Side-chain changes in a minibinder against Q9VHN3

The target, from the protein with UniProt accession Q9VHN3: MDPDDDLVLENEAEEIERLQLPEELKKPIDPEEEDERVARIEFNCSGCEMHEMVHYFGRKPPFALGVIYPEDNYVMRDPFQPPPPRWQSKPEYYIAMGTKCSICSKTVCKDPGCSFYYTASFCLPCGKEELKNWPPEAQARIRKQMSVSQGRQT

The starting minibinder, 103 residues long: DWPSETVIVIIVGDDPEELEEALEEIVEEAERLGAQSIFLYEDGRIIVLVRWLDEEKAERIAELAEELAEELGVEVTVVIVEGLSENEAFRLAHELLEELEEE

The two are predicted to dock like this:
Amino acid sequence: MDPDDDLVLENEAEEIERLQLPEELKKPIDPEEEDERVARIEFNCSGCEMHEMVHYFGRKPPFALGVIYPEDNYVMRDPFQPPPPRWQSKPEYYIAMGTKCSICSKTVCKDPGCSFYYTASFCLPCGKEELKNWPPEAQARIRKQMSVSQGRQT
Amino acid sequence: DWPSETVIVIIVGDDPEELEEALEEIVEEAERLGAQSIFLYEDGRIIVLVRWLDEEKAERIAELAEELAEELGVEVTVVIVEGLSENEAFRLAHELLEELEEE
Repeated sequence: MDPDDDLVLENEAEEIERLQLPEELKKPIDPEEEDERVARIEFNCSGCEMHEMVHYFGRKPPFALGVIYPEDNYVMRDPFQPPPPRWQSKPEYYIAMGTKCSICSKTVCKDPGCSFYYTASFCLPCGKEELKNWPPEAQARIRKQMSVSQGRQT
Repeated sequence: DWPSETVIVIIVGDDPEELEEALEEIVEEAERLGAQSIFLYEDGRIIVLVRWLDEEKAERIAELAEELAEELGVEVTVVIVEGLSENEAFRLAHELLEELEEE
């Protein structure tokens, strides 16, 4: 049931428009598909107190219509936006919550106070240890990010 | 978000080899710049987001995309944005693609 890494083959989603309309709604094609809309993956940021249940961990979230990440992400369907009507063929709203640090594998959210991206994602402690190995511009960027995060108002 | 730029690159063409080559070149340049590239590829269309760039690097990606359009004969639209989440950027890209295709 998982989509391949190949963007081209999303075959099962393609027949949605066939004759749609009512309510018959199609009854959900089967209970398994409705179950897939339930968020069952626990996401806990190690850099802050964010805790959420999300729908997917990996590079190709099936509800994000072929989006491919360079690394595994914890991704959830956006609880504050209704999905678009199926006949519009627009991507569903989603939120990429975070990822695992490339060094220590701790889970971190995308908040600048918790993680930093340069070629891969890092928690801030690992990013601080690696920054001396990076070009000066990347060093400046993470130092600025850390400075802003410390000055962030709460 | 913190001050950083995202480059949205929309690539349209009929030849999958040309599309894949354009995508690979952009992704490779993004990696050289330390940026994150997130993409989708469907039905002769590619949307690539290149994120975590400063202004100079965003312009380099934009220049590369335009050069690839001329070299490979693909259609390219490039937009540089600031402050959008990745989901918002993909939605903007879809809206732009729809406008381009209504012509």

The site includes the target's loop from Leu65 to Glu71, the strand residues Tyr94 and Tyr117, the loop residues Lys110, Pro112 and Thr119, and a helical face from Glu137 to Val148. The binder lays its second strand along the first of these loops and sets its third helix against target Tyr94. All structures and binding outcomes here come from computation, and none has been measured.

Trial 1. Problem: What does Gly34Leu do in a loop of the starting binder? Solution: It brings a large predicted loss. Gly34 makes a backbone hydrogen bond with the backbone of target Thr119, whereas the leucine variant cannot be placed reliably. The loop may need glycine's small size or its freedom to adopt unusual backbone angles.

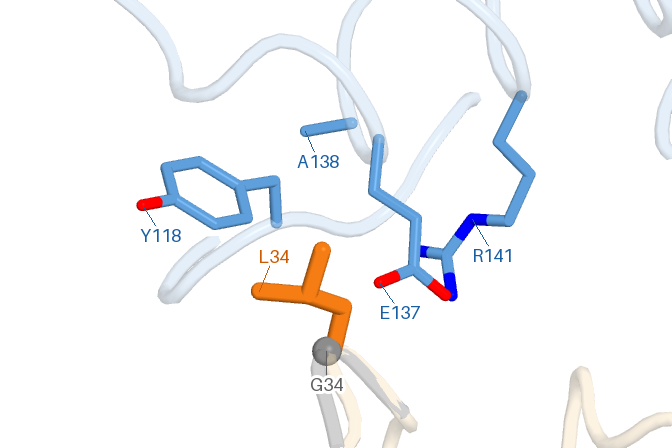
Gly34Leu, with the old binder overlaid on the new pose, shows the old side chain in gray, the new in orange, and target Tyr118, Glu137, Ala138 and Arg141 in blue. In every panel, a dashed line is a polar contact in that particular model; a bond that most other predictions lack is treated as absent in the text.

Trial 2. Problem: How does Gln36Asp fare on the binder's second strand? Solution: It scores far below the start. Gln36 rests against target Pro70 and Tyr117, and with aspartate no dependable binding arrangement emerges. The shorter side chain may fail to cover those rings while holding a charge too close to them.

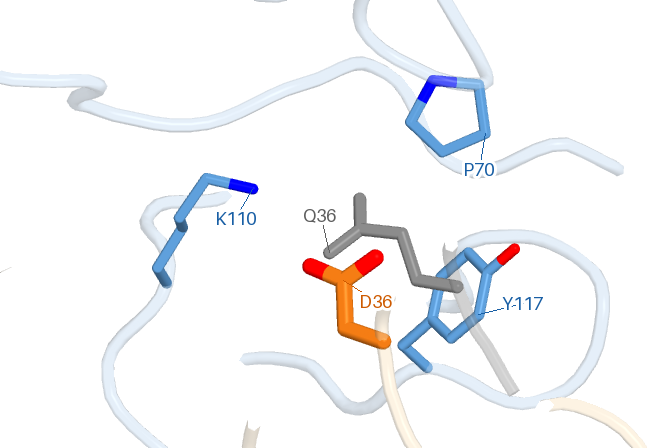
Gln36Asp is shown with target Pro70, Lys110 and Tyr117.

Trial 3. Problem: What follows from Trp2Leu, near the binder's N terminus? Solution: The change is predicted to be neutral and is not kept. Tryptophan touches target Pro112 and Val148, while leucine touches Pro112, Lys144 and Gln145. This loop position appears to accommodate either hydrophobic side chain.

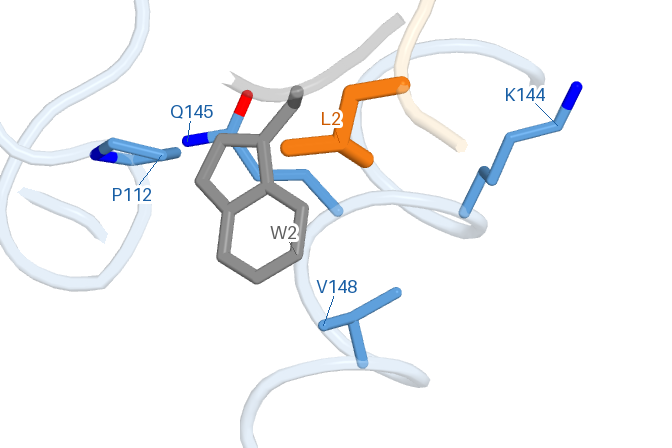
Trp2Leu appears in an overlay beside target Pro112, Lys144, Gln145 and Val148.

Trial 4. Problem: How does the second strand respond to Gln36Glu? Solution: The result is a predicted gain, and this variant becomes the current lead. Glutamate retains glutamine's packing against target Pro70 and Tyr117, while binder Glu86 loses its salt bridge to target Lys110. These contacts do not explain the gain, though the contrast with aspartate suggests that an acid here needs sufficient reach.

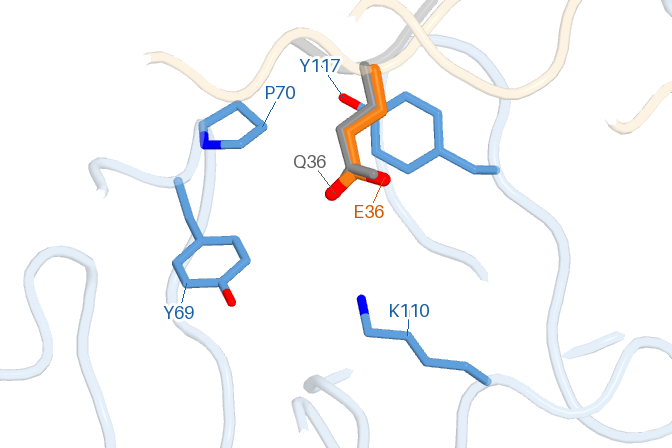
Gln36Glu is drawn among target Tyr69, Pro70, Lys110 and Tyr117.

Trial 5. Problem: What is the effect of Lys57His in the binder's second helix? Solution: It scores about level with the current lead, so lysine stays. The pose moves, but both side chains only graze target Glu137, which suggests that the position contributes little in this design.

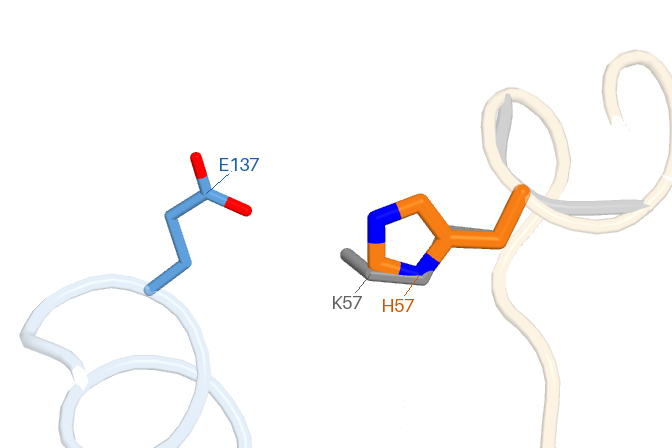
Lys57His is shown in an overlay with target Glu137.

Trial 6. Problem: What happens with Arg91Asp, a charge reversal in the binder's third helix? Solution: It is predicted to stabilize the complex and is carried forward. Arginine lies against target Tyr93, whereas aspartate forms a salt bridge with target Lys90. Binder Tyr41 also gains a backbone hydrogen bond with target Gly66. Matching the nearby positive charge is a plausible source of the gain.

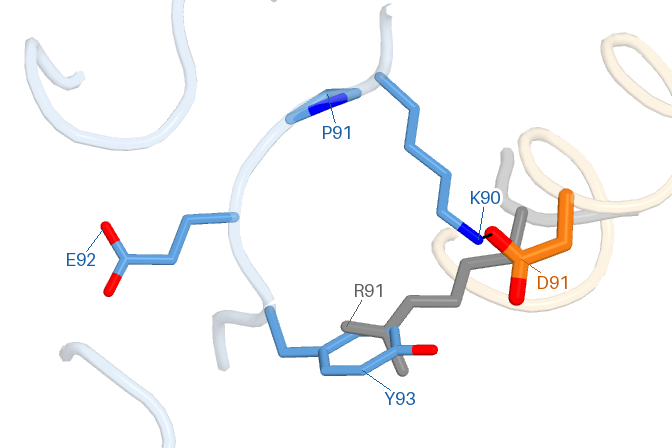
Arg91Asp appears beside target Lys90, Pro91, Glu92 and Tyr93.

Trial 7. Problem: How does Glu36Val/Glu86Phe, spanning the second strand and third helix, compare? Solution: The pair is predicted to be strongly deleterious. In the current lead, Glu36 contacts target Pro70 and Tyr117, and Glu86 hydrogen-bonds to target Tyr69 and Tyr94. The variant has no trustworthy placement. Valine is shorter and phenylalanine cannot make those hydrogen bonds, so either change or both could be responsible.

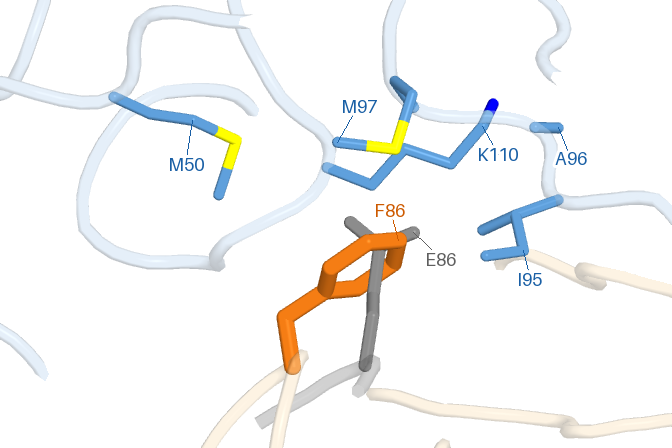
Glu86Phe is shown in an overlay with target Met50, Ile95, Ala96, Met97 and Lys110.

Trial 8. Problem: What does Asn87Met/Asp91Trp do in the third helix? Solution: It underperforms the current lead in silico. Both new side chains spread over the target stretch from Lys90 to Tyr94, but Asn87's hydrogen bond to the Tyr94 backbone and Asp91's salt bridge to Lys90 disappear. So does the backbone bond between binder Tyr41 and target Gly66. The added packing seems not to repay these polar losses, although the two changes cannot be judged separately.

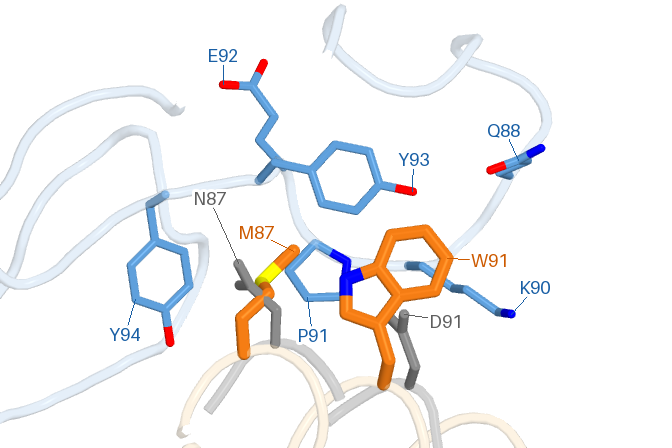
Asn87Met/Asp91Trp is drawn with target Gln88 and Lys90 through Tyr94.

Trial 9. Problem: What comes of Tyr41His/Asn87Gln, in the second strand and third helix? Solution: The pair outperforms the current lead in silico, and both changes are kept. His41 preserves the backbone bond with target Gly66 but gives up tyrosine's contact with Ile68. Gln87, like asparagine, lies against target Tyr93 and Tyr94 and bonds to the Tyr94 backbone. Binder Asp1 gains a backbone hydrogen bond to target Lys144, but nothing clearly ties the gain to either change.

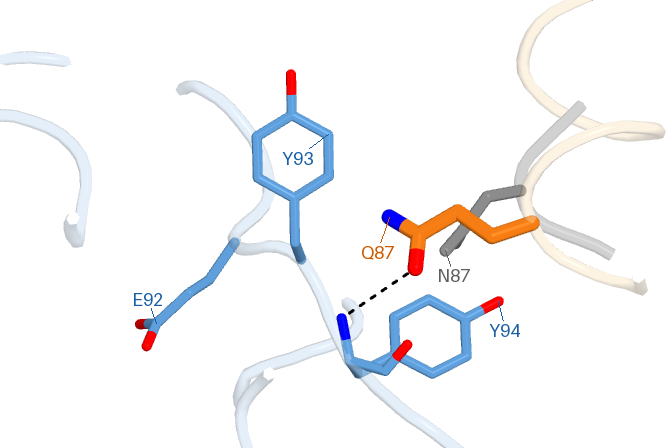
Asn87Gln appears with target Glu92, Tyr93 and Tyr94.

Trial 10. Problem: How does Glu36Ile fare on the second strand? Solution: It is predicted to destabilize the complex severely. In the current lead, Glu36 touches target Pro70 and Tyr117 and now forms a salt bridge with Lys110, despite lying near the like charge of Glu71. Isoleucine leaves the binder's placement uncertain. It cannot pair with lysine, and its branch near the backbone may fit poorly.

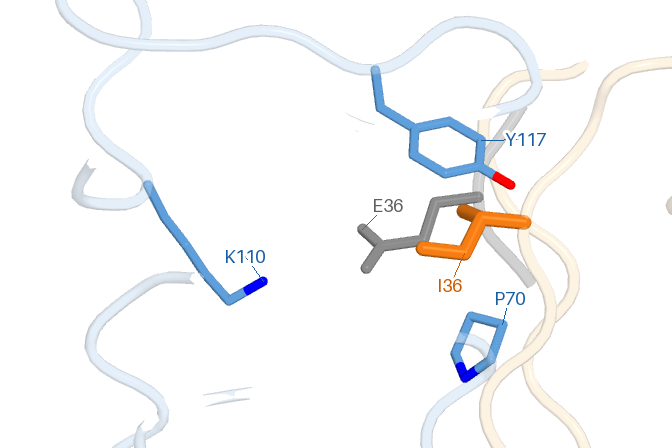
Glu36Ile is shown beside target Pro70, Lys110 and Tyr117.

Trial 11. Problem: What about Glu36Tyr at the same position? Solution: It scores below the current lead. Tyrosine keeps the contacts with target Pro70 and Tyr117, adds packing on Tyr69 and Glu71, and hydrogen-bonds to Asn73. However, the salt bridge to Lys110 goes, as does one between binder Lys57 and target Glu137. Charge pairing may be worth more here than broader contact.

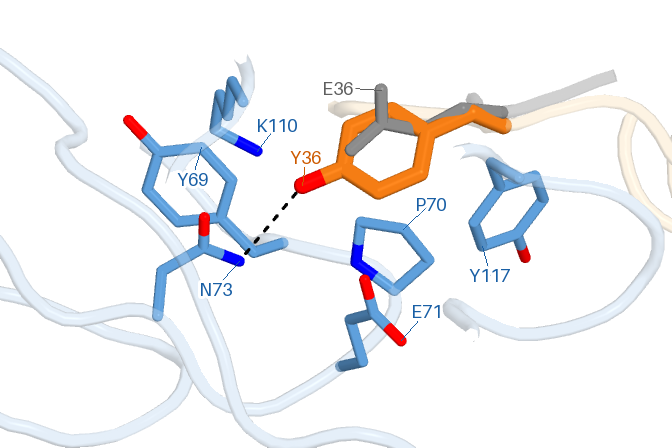
Glu36Tyr is drawn among target Tyr69, Pro70, Glu71, Asn73, Lys110 and Tyr117.

Trial 12. Problem: What does Phe39Leu do on the second strand? Solution: It is predicted to be beneficial and joins the current lead. Both residues pair with the backbone of target Ile68 and pack against it, while binder Glu86 loses its packing on target Tyr94. The contacts offer no clear reason for the gain.

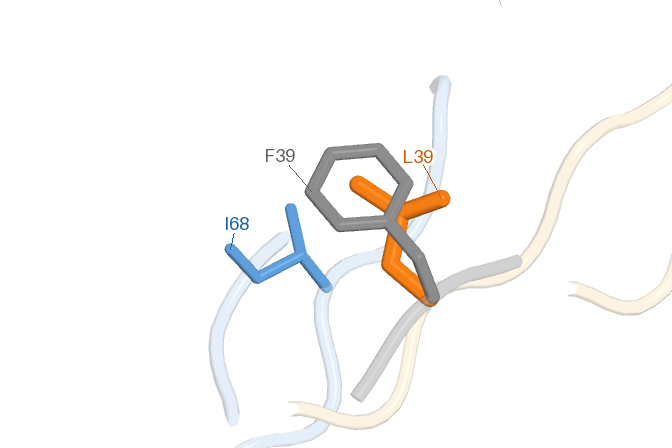
Phe39Leu appears next to target Ile68.

Trial 13. Problem: How does Leu39Glu compare at that position? Solution: It is predicted to be roughly neutral, and leucine stays. The binder shifts, but glutamate keeps both the backbone bond and the packing with target Ile68. Its methylene groups may stand in for leucine, so a fully hydrophobic side chain appears unnecessary.

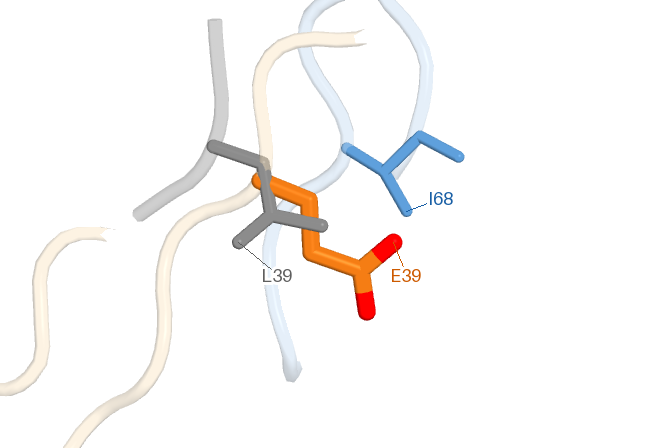
Leu39Glu is shown with target Ile68.

Trial 14. Problem: What follows from His41Asn/Glu98Ile, in the second strand and third helix? Solution: The pair gives a predicted loss and is not kept. Asn41 retains the backbone bond with target Gly66, and neither residue at binder position 98 contacts the target consistently. The binder repositions, with Trp2 leaving target Gln145 for Glu137, Ala138 and Ala140, and Trp52 losing its backbone hydrogen bond to target Arg141. That movement may underlie the loss, but neither change is isolated.

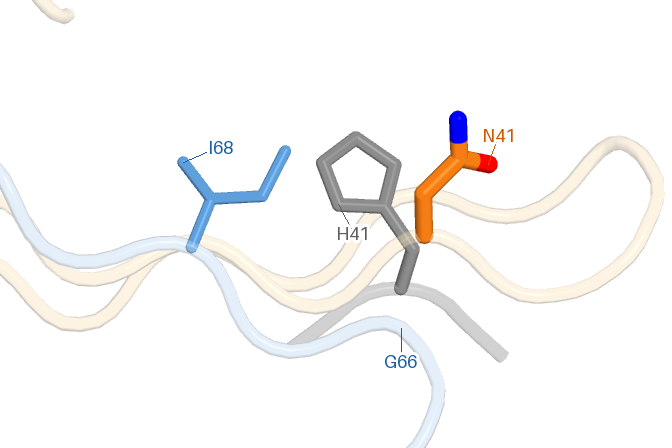
His41Asn is drawn beside target Gly66 and Ile68.

The best design comes from trial 12, carries Gln36Glu/Phe39Leu/Tyr41His/Asn87Gln/Arg91Asp, and scores far above the start with a confidently predicted interface.

Its sequence: DWPSETVIVIIVGDDPEELEEALEEIVEEAERLGAESILLHEDGRIIVLVRWLDEEKAERIAELAEELAEELGVEVTVVIVEGLSEQEAFDLAHELLEELEEE

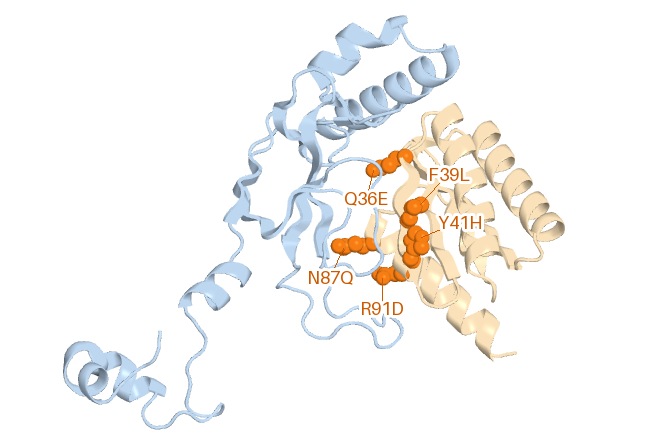
The whole final complex shows the target in pale blue and the binder in pale orange, with side chains that differ from the start as orange spheres.

The predictions favor a binder whose second strand pairs with the backbone of target Ile68 and Gly66 through positions 39 and 41, while its hydrophobic Ile38 and Leu40 pack along the same loop. Leucine or glutamate suits position 39. His41 and Gln87, which rests on target Tyr94, are supported only as a pair. Binder Trp52 covers target Tyr117 and binder Glu86 hydrogen-bonds to target Tyr69 and Tyr94, though neither is tested alone. Positions 2 and 57 tolerate the changes tried.

The clearest predicted preferences in the binder are glycine at 34, glutamate at 36 within reach of target Pro70, Tyr117 and Lys110, and aspartate over arginine at 91, although its salt bridge is absent from the final model. The predictions argue against bulk at 34, against short, beta-branched or aromatic side chains at 36, and against trading the polar pair at 87 and 91 for larger hydrophobic residues.